# Antibody mutations at the surface of a STAS domain

The binder covers a patch of its target that spans a strand near the N-terminus, the end of a helix and the loop that follows. The target is a STAS domain-containing protein from Bacillaceae, and the binder is an antibody Fv. Every structure and outcome here is a computed prediction, and none is a laboratory measurement.

Target sequence: MGKLYDITLQDEKDTVYVKVSGFIKEEDAKVYLSEFQTMVNTINPSSYKLIVDAREQEPVEKKVMGDIIAVLNLYLRAKFKKLVIVNPNSEILKKQVENCVKEVNFKGTFVGSLEEAYNL

Starting design: VH: EVQLLESGGGLVQPGGSLRLSCAASGFSASLASSAWVRQAPGKGLEWVSRIIQFVKLTHYADSVKGRFTISRDNSKNTLYLQMNSLRAEDTAVYYCAGNPIYPPDEFIGGRLLYFAHWGQGTLVTVSS VL: DIQMTQSPSSLSASVGDRVTITCRASQSIEDDLAWYQQKPGKAPKLLIYKASILQTGVPSRFSGSGSGTEFSLTISGLQPDDFATYYCQQLFSKHWTFGQGTKVEIK

Predicted starting complex, target first:
């Protein structure tokens, strides 16, 4: 199976770029949470925009929804300069994320394209 | 507990090269070393270089950019500094520094930036 | 680069004294500041991070304060073991810089 997520520091754009692809399982979400937290600890996040590109991400099982909530809370607590999510192409995942956003009272910006994300 | 041990220092002529190594050992040795800091005799601390391992990005002080290269071999838990075109002003004790993976404390962004662990230093002398 | 200026460059004090070392940044670094202690012939030791948080194992007589451009390290009840040089370091920018150091000598 292809790579499920990739975290890239685009230093010249002061941007942390995360791409999520495919079907994220509970185990994958927990590893991602740990790796993202470690990465944030190696930079000053207030100097970076976070872009989470979810366009190629597929729907998750119900048991993974708690992990999505944990990830959204981590994004907020890290205090990035800007927090932008590129909407999933999957309508099912988009609804799953909307439910998690409401539960968390998530304050990130959602956009329809990567170009929009970089322009914010 | 993490231990950092530098090696590779010595006497070298101007224009010469040296490679410094920093071996990390102990329970939480992964990511234990991420930066080089030097101290010229009788002078203060000067940051030299760092590597951000997860994204394989390197940063250098202007005084060494283009001459020094930082790298890391994670399978050996070893940090390297390749020093080329050495000058007399590069004479210093070279420390490696970093932070182990940090399990116990409250989340604080940038926590691994603070140098909680230092090696004992290796002396580089650049002289004719 | 962000310049870090410490004062004083050196000081002499007696055991039991309260001493304060200051560090000024050339621009705001928020609270992204660390303090290190270095004894002769030894590697630096982290005392305080995030301007005011005491590293584990560091005696409570050390404290840090400040934000923005002005920071201080205070030693309350100076001990013989505190004879050392102290450095501040900013971690706000990509090019980290240290202050020039403050030497604390025991009278």
């Amino acid at each position: 199976m292809g790579k499920l997520y990739d975290i890239t520091l685009q230093d010249e754009k002061d941007t942390v770029y995360v791409k999520v692809s495919g079907f994220i399982k509970e185990e994958d979400a927990k590893v991602y949470l740990s790796e993202f937290q470690t990465m944030v600890n190696t930079i000053n996040p207030s100097s970076y925009k976070l872009i989470v590109d979810a366009r190629e991400q597929e729907p998750v099982e119900k048991k993974v929804m708690g992990d999505i909530i944990a990830v959204l809370n981590l994004y907020l607590r890290a205090k990035f300069k800007k927090l932008v999510i590129v909407n999933p192409n999957s309508e099912i995942l988009k609804k799953q994320v909307e439910n998690c956003v409401k539960e968390v009272n998530f304050k990130g910006t959602f956009v329809g394209s990567l170009e929009e994300a970089y322009n914010l | 507990e993490v231990q950092l041990l530098e090696s590779g220092g010595g006497l070298v002529q101007p224009g010469g090269s040296l490679r410094l190594s920093c071996a990390a050992s102990g329970f939480s040795a992964s990511l234990a070393s991420s930066a080089w800091v030097r101290q010229a005799p009788g002078k203060g601390l000067e940051w030299v270089s760092r590597i951000i391992q997860f994204v394989k990005l390197t940063h250098y002080a202007d005084s060494v950019k283009g001459r020094f290269t930082i790298s890391r071999d994670n399978s050996k838990n070893t940090l390297y500094l390749q020093m080329n075109s050495l000058r007399a002003e590069d004479t210093a004790v070279y420390y490696c520094a970093g932070n182990p993976i940090y399990p116990p404390d409250e989340f604080i962004g940038g926590r691994l930036l603070y140098f909680a662990h230092w090696g004992q230093g290796t002396l580089v002398t650049v002289s004719s | 680069d962000i310049q870090m200026t410490q004062s004083p460059s050196s000081l002499s004090a007696s055991v039991g004294d309260r001493v304060t070392i200051t560090c000024r940044a050339s621009q705001s670094i928020e609270d992204d500041l660390a303090w290190y202690q270095q004894k002769p012939g030894k590697a630096p030791k982290l005392l305080i991070y995030k301007a005011s948080i005491l590293q584990t194992g560091v005696p409570s007589r050390f404290s840090g304060s400040g934000s923005g451009t002005e920071f201080s390290l205070t030693i309350s009840g100076l001990q013989p073991d505190d004879f050392a040089t102290y450095y501040c370091q900013q971690l706000f920018s990509k090019h980290w810089t240290f202050g020039q150091g403050t030497k604390v000598e025991i009278k």

Binder residues carry the label VH or VL and are numbered sequentially along each chain, without an antibody numbering scheme. Each round mutates the incumbent, the best design so far, and is compared with it.

## Round 1: VH V55I + F107L

The VH V55I + F107L variant is predicted to bind more weakly than the incumbent, here the starting design. VH V55, in CDR-H2, rests against target I7, T8 and L9, while VH F107, in CDR-H3, grazes target Q37 and N41. The variant has no reliably modelled position on the target. Both mutations keep hydrophobic character, so shape may matter, but either could be responsible.

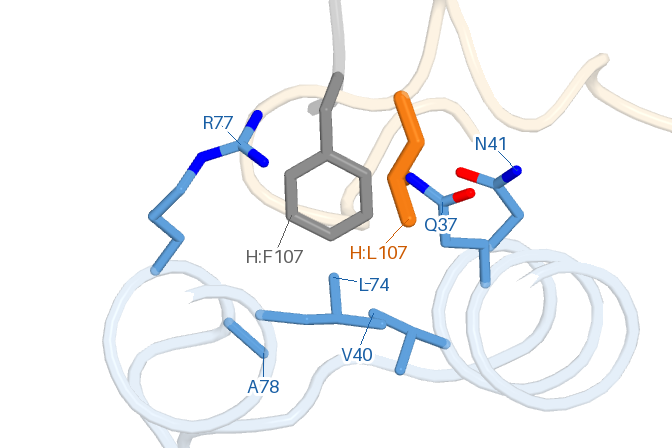
VH F107L near target Q37, N41 and R77, with the old side chain gray, the new one orange and target residues blue. In every panel, a dashed line is a polar contact in that particular model; the description keeps to bonds found in a majority of the models.

## Round 2: VH V55S + D105P

VH V55S + D105P likely disfavors complex formation, and both mutations are dropped. Serine puts a small polar group where valine meets target I7 and L9. VH D105 has no steady target contact, but proline could restrict the shape of CDR-H3. The complex becomes uncertain, and the two effects cannot be separated.

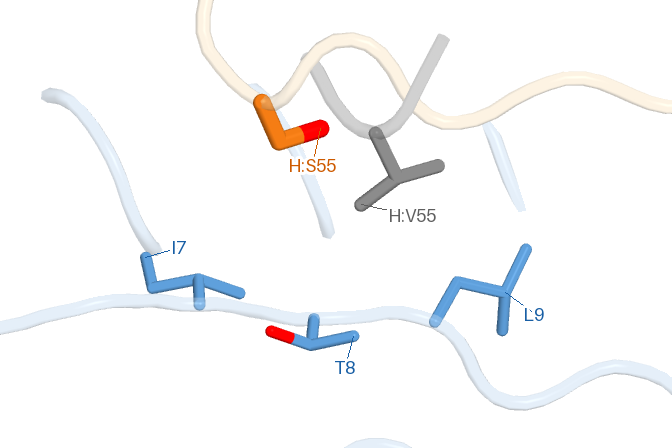
VH V55S beside target I7, T8 and L9.

## Round 3: VH I52G

With VH I52G, engagement with the target will likely be impaired, so isoleucine stays. This CDR-H2 side chain only brushes target L9, T42 and I43, yet no dependable binding geometry emerges without it. It may fill space at the interface or brace its loop, which glycine would leave more flexible.

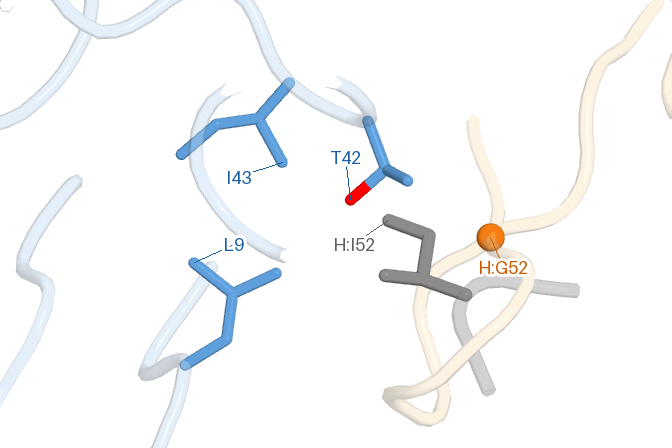
VH I52G near target L9, T42 and I43.

## Round 4: VH P100A + R111Y

Built from the incumbent, VH P100A + R111Y is the stronger predicted binder and takes its place. Both mutations lie in CDR-H3. VH position 100 makes no steady target contact before or after. VH R111 skims target N41, whereas tyrosine settles against it, and the VL L91 backbone gains a hydrogen bond to target N44. A flat ring plausibly suits the asparagine amide, although removing proline could also help the loop adjust.

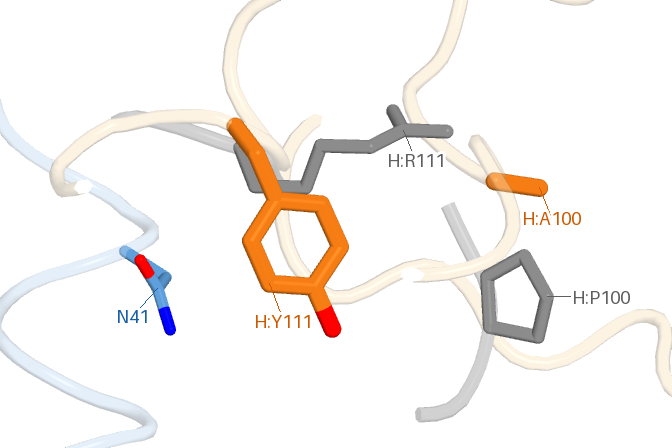
VH R111Y and P100A, shown with target N41.

## Round 5: VH G110L + Y111S

VH G110L + Y111S likely disfavors complex formation by a wide margin and is discarded. In the incumbent, VH G110 forms a backbone-to-backbone hydrogen bond with target V40, and VH Y111 covers target N41. The variant cannot be placed with confidence. Leucine may crowd this close approach, and serine gives up the ring, so either could contribute.

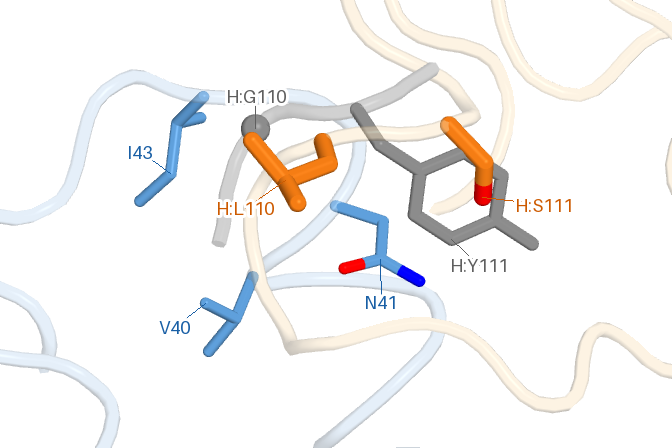
VH G110L and Y111S beside target V40, N41 and I43.

## Round 6: VH G110N + VL D32N

If the binder takes on VH G110N + VL D32N, its engagement will likely be preserved, and the incumbent stands. The backbone hydrogen bond at VH position 110 shifts from target V40 to N41, and VH R50 gains a bond to the target T42 backbone. Meanwhile, VL D32's hydrogen bond to target N44 fades to a light touch, and the VL L91 bond to that residue disappears. The gains and losses appear to cancel.

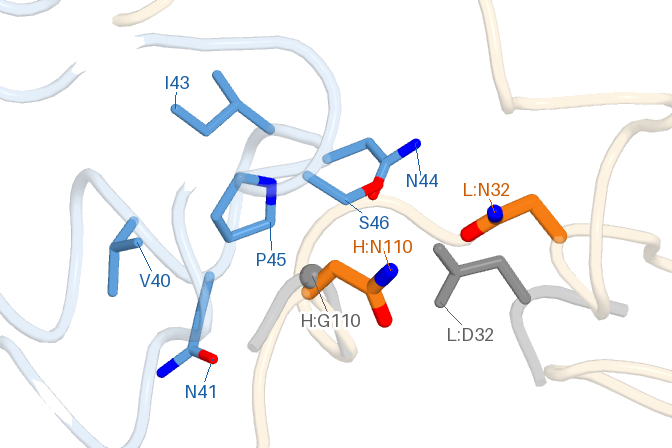
VH G110N and VL D32N along target V40, N41, I43 and N44.

## Round 7: VH L57K + VL K94H

The VH L57K + VL K94H variant is predicted to be a much weaker binder and is set aside. VH L57 lies against target L9 and D11. VL K94, in CDR-L3, forms salt bridges with target D11 and D14 and hydrogen bonds to the D11 backbone. No trustworthy arrangement is found for the variant. Histidine is shorter and mostly neutral, so it probably serves these acids poorly, while the new lysine may disturb the hydrophobic contact with target L9.

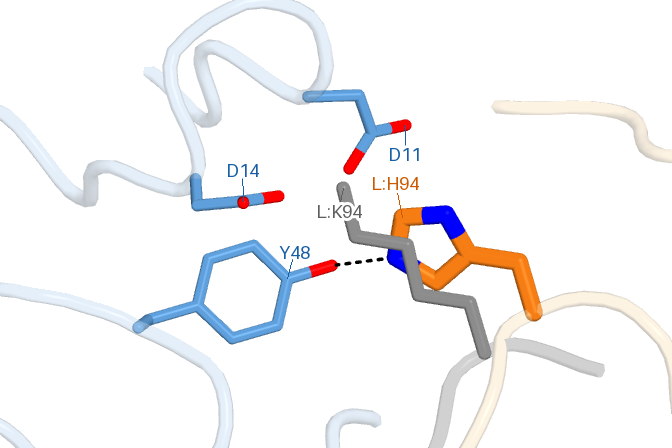
VL K94H near target D11, D14 and Y48.

## Round 8: VH G109Y

VH G109Y likely disfavors complex formation, so glycine is kept. This CDR-H3 residue lightly touches target V40, N41 and P45, and with tyrosine the binder's placement becomes unclear. The ring may not fit, or the loop may need a backbone conformation that glycine adopts more easily.

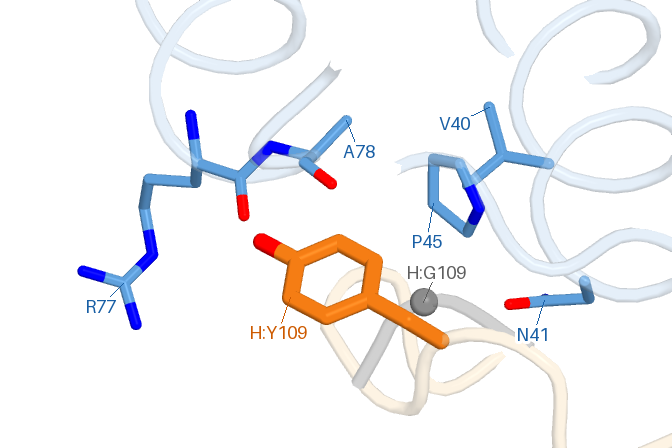
VH G109Y near target V40, N41, P45, R77 and A78.

## Round 9: VH F54V + G110N

Taking on VH F54V + G110N will likely impair engagement, and the incumbent remains. VH F54 rests on target E35, T38 and M39 in the helix, while VH G110 bonds to the target V40 backbone. The variant yields no convincing complex. Because VH G110N is tolerated in round 6, suspicion falls on losing the broad ring, though the accompanying mutation differs between these rounds.

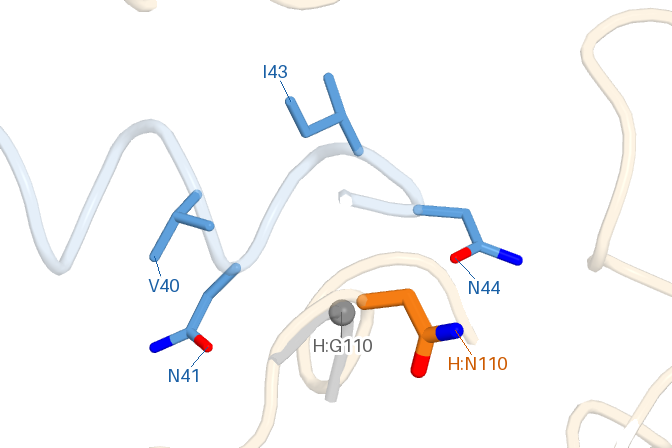
VH G110N beside target V40, N41, I43 and N44.

## Round 10: VL L91Y

Made from the incumbent, VL L91Y is predicted to bind far more weakly and is not kept. VL L91, in CDR-L3, reaches target N44 through its backbone, which tyrosine could do in principle. The contacts therefore do not explain why the modelled complex becomes unreliable. The larger side chain may disturb neighboring antibody loops.

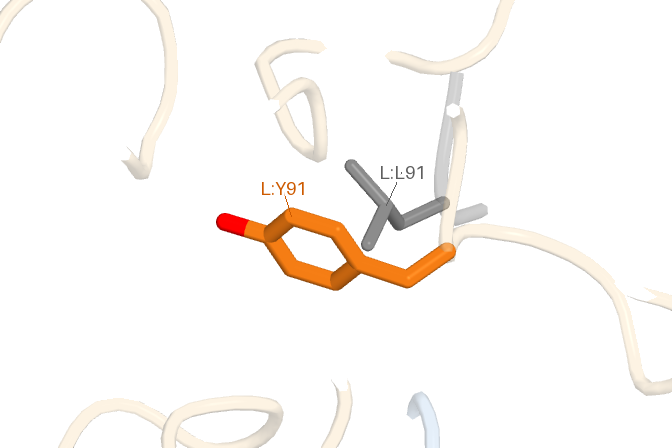
VL L91Y, with no target residue close enough to be drawn.

## Round 11: VH L112I

VH L112I likely disfavors complex formation, so leucine stays for this round. VH L112 nestles against target N41 and T42 and shares a backbone-to-backbone hydrogen bond with N41. With isoleucine, the binding geometry is unresolved. The two residues are the same size, which suggests that branching next to the backbone is the difficulty.

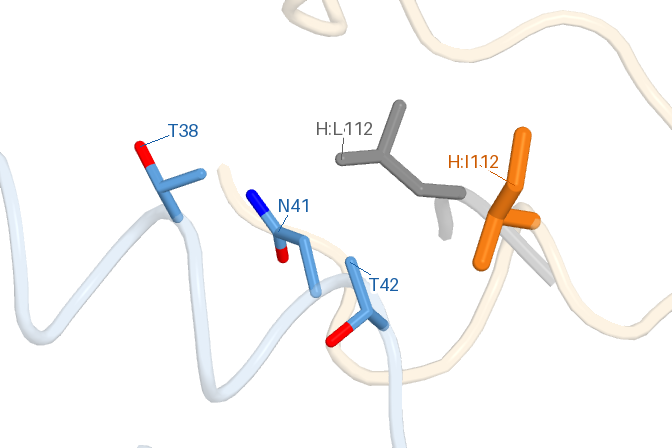
VH L112I beside target T38, N41 and T42.

## Round 12: VH A32E + L112F

With VH A32E + L112F, engagement will likely be enhanced, and this variant becomes the incumbent. VH F112 keeps leucine's contacts and extends to target T38. In CDR-H1, VH E32 brushes target T38 as well as the T42 that alanine touches. VH H59 loses its close packing with target D11. Broader coverage of the helix may explain the gain, but neither mutation is tested alone.

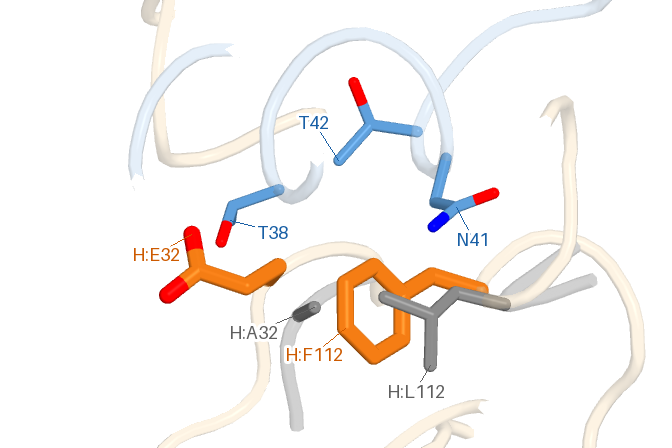
VH L112F and A32E near target T38, N41 and T42.

## Round 13: VH F54I + VL K94L

The VH F54I + VL K94L variant is expected to bind much more weakly than the incumbent and is dropped. VH F54 sits against target M39, and VL K94 pairs with target D11 and D14. The variant finds no well-defined position. Leucine cannot form salt bridges and isoleucine lacks the aromatic face, so these losses echo rounds 7 and 9, again without isolating a cause.

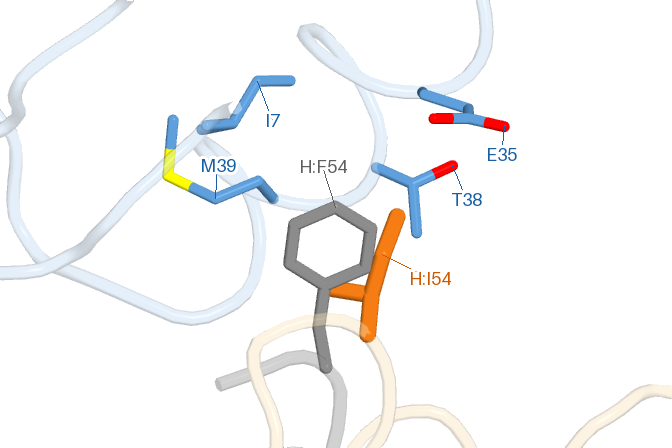
VH F54I near target I7, E35, T38 and M39.

## Round 14: VH F107Y

VH F107Y likely leaves complex formation unaffected, so the incumbent keeps phenylalanine. Both rings graze target Q37 and N41, and tyrosine gives up a faint contact with target R77. The added hydroxyl apparently finds no useful partner at this edge of the interface.

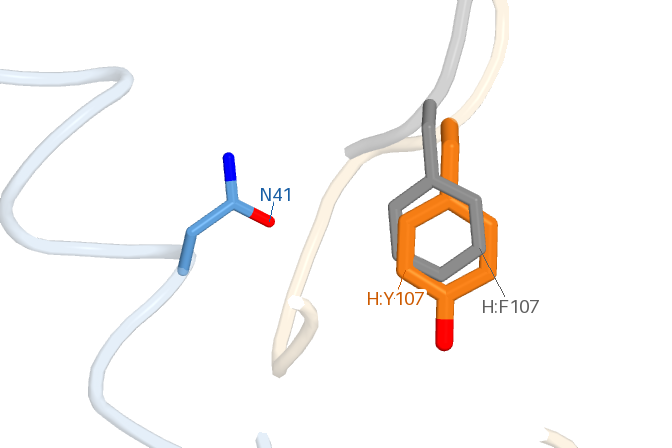
VH F107Y near target N41.

## Round 15: VH E32G

If the binder takes on VH E32G, its engagement will likely be impaired, so glutamate is retained. Glycine keeps a slight contact with target T42 but loses the one with T38. Glutamate's reach may help, or glycine may loosen CDR-H1. This comparison does not show whether glutamate beats the original alanine.

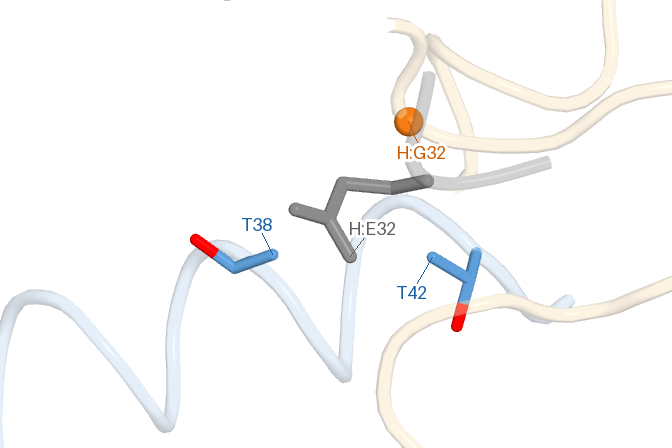
VH E32G near target T38 and T42.

## Round 16: VH S33V

Built from the incumbent, VH S33V is predicted to be a far stronger binder and replaces it. VH S33 has no steady target contact, whereas valine fits against target T42, which VH F112 no longer contacts closely. This single mutation accounts for the gain, plausibly because a compact hydrophobic side chain complements the threonine methyl group.

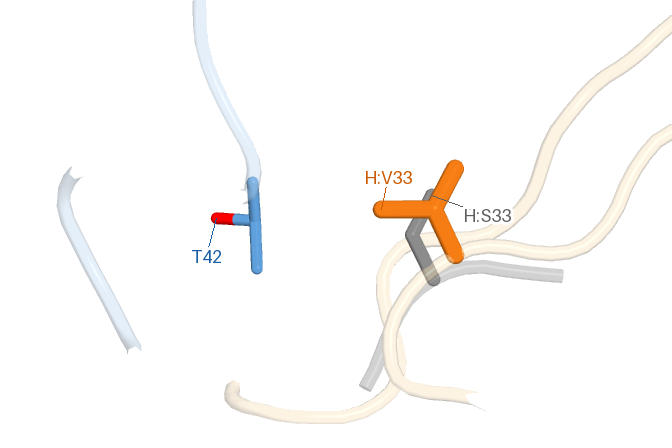
VH S33V beside target T42.

## The final design

The best design overall carries VH A32E + S33V + P100A + R111Y + L112F, with VL unchanged. It is predicted to bind far better than the start, and its interface is modelled with confidence.

Final design: VH: EVQLLESGGGLVQPGGSLRLSCAASGFSASLEVSAWVRQAPGKGLEWVSRIIQFVKLTHYADSVKGRFTISRDNSKNTLYLQMNSLRAEDTAVYYCAGNAIYPPDEFIGGYFLYFAHWGQGTLVTVSS VL: DIQMTQSPSSLSASVGDRVTITCRASQSIEDDLAWYQQKPGKAPKLLIYKASILQTGVPSRFSGSGSGTEFSLTISGLQPDDFATYYCQQLFSKHWTFGQGTKVEIK

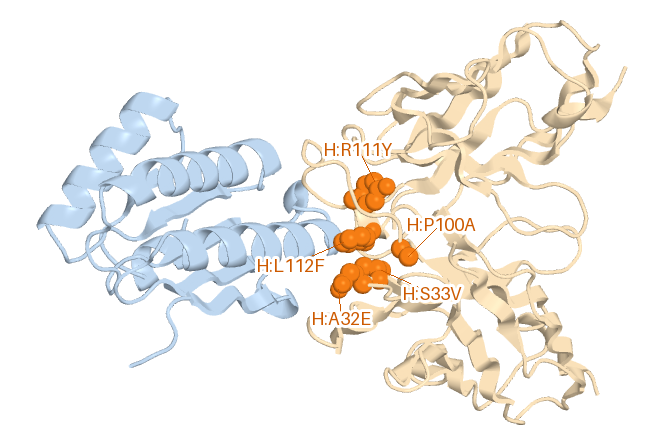
The final complex, with the target pale blue, the binder pale orange and side chains that differ from the start as orange spheres.

## What this target wants from a binder

The predictions favor close coverage of the target helix from T38 to T42. Target T42 suits hydrophobic neighbors, here VH V33, I52 and L113. The favored design lays aromatic VH Y111 and F112 over target N41, while VH G109 through F112 hydrogen bond to it through their backbones. VH E32 meets target T38, VH F54 covers target M39, and VH I108 reaches target L74 and A78.

On the flanks, the predictions favor keeping VH V55 against target L9, positively charged VL K94 at target D11 and D14, and hydrogen bonds to target N44 from VL D32 and the VL L91 and F92 backbones. Support for VH F54, VH V55 and VL K94 comes from contacts and paired mutations, so it is less direct.

The predictions argue against glycine at VH 32 or 52, tyrosine at VH 109 or VL 91, and isoleucine at VH 112. Even where a residue makes only light or backbone contact, they favor a side chain whose size and shape fit the loop that carries it.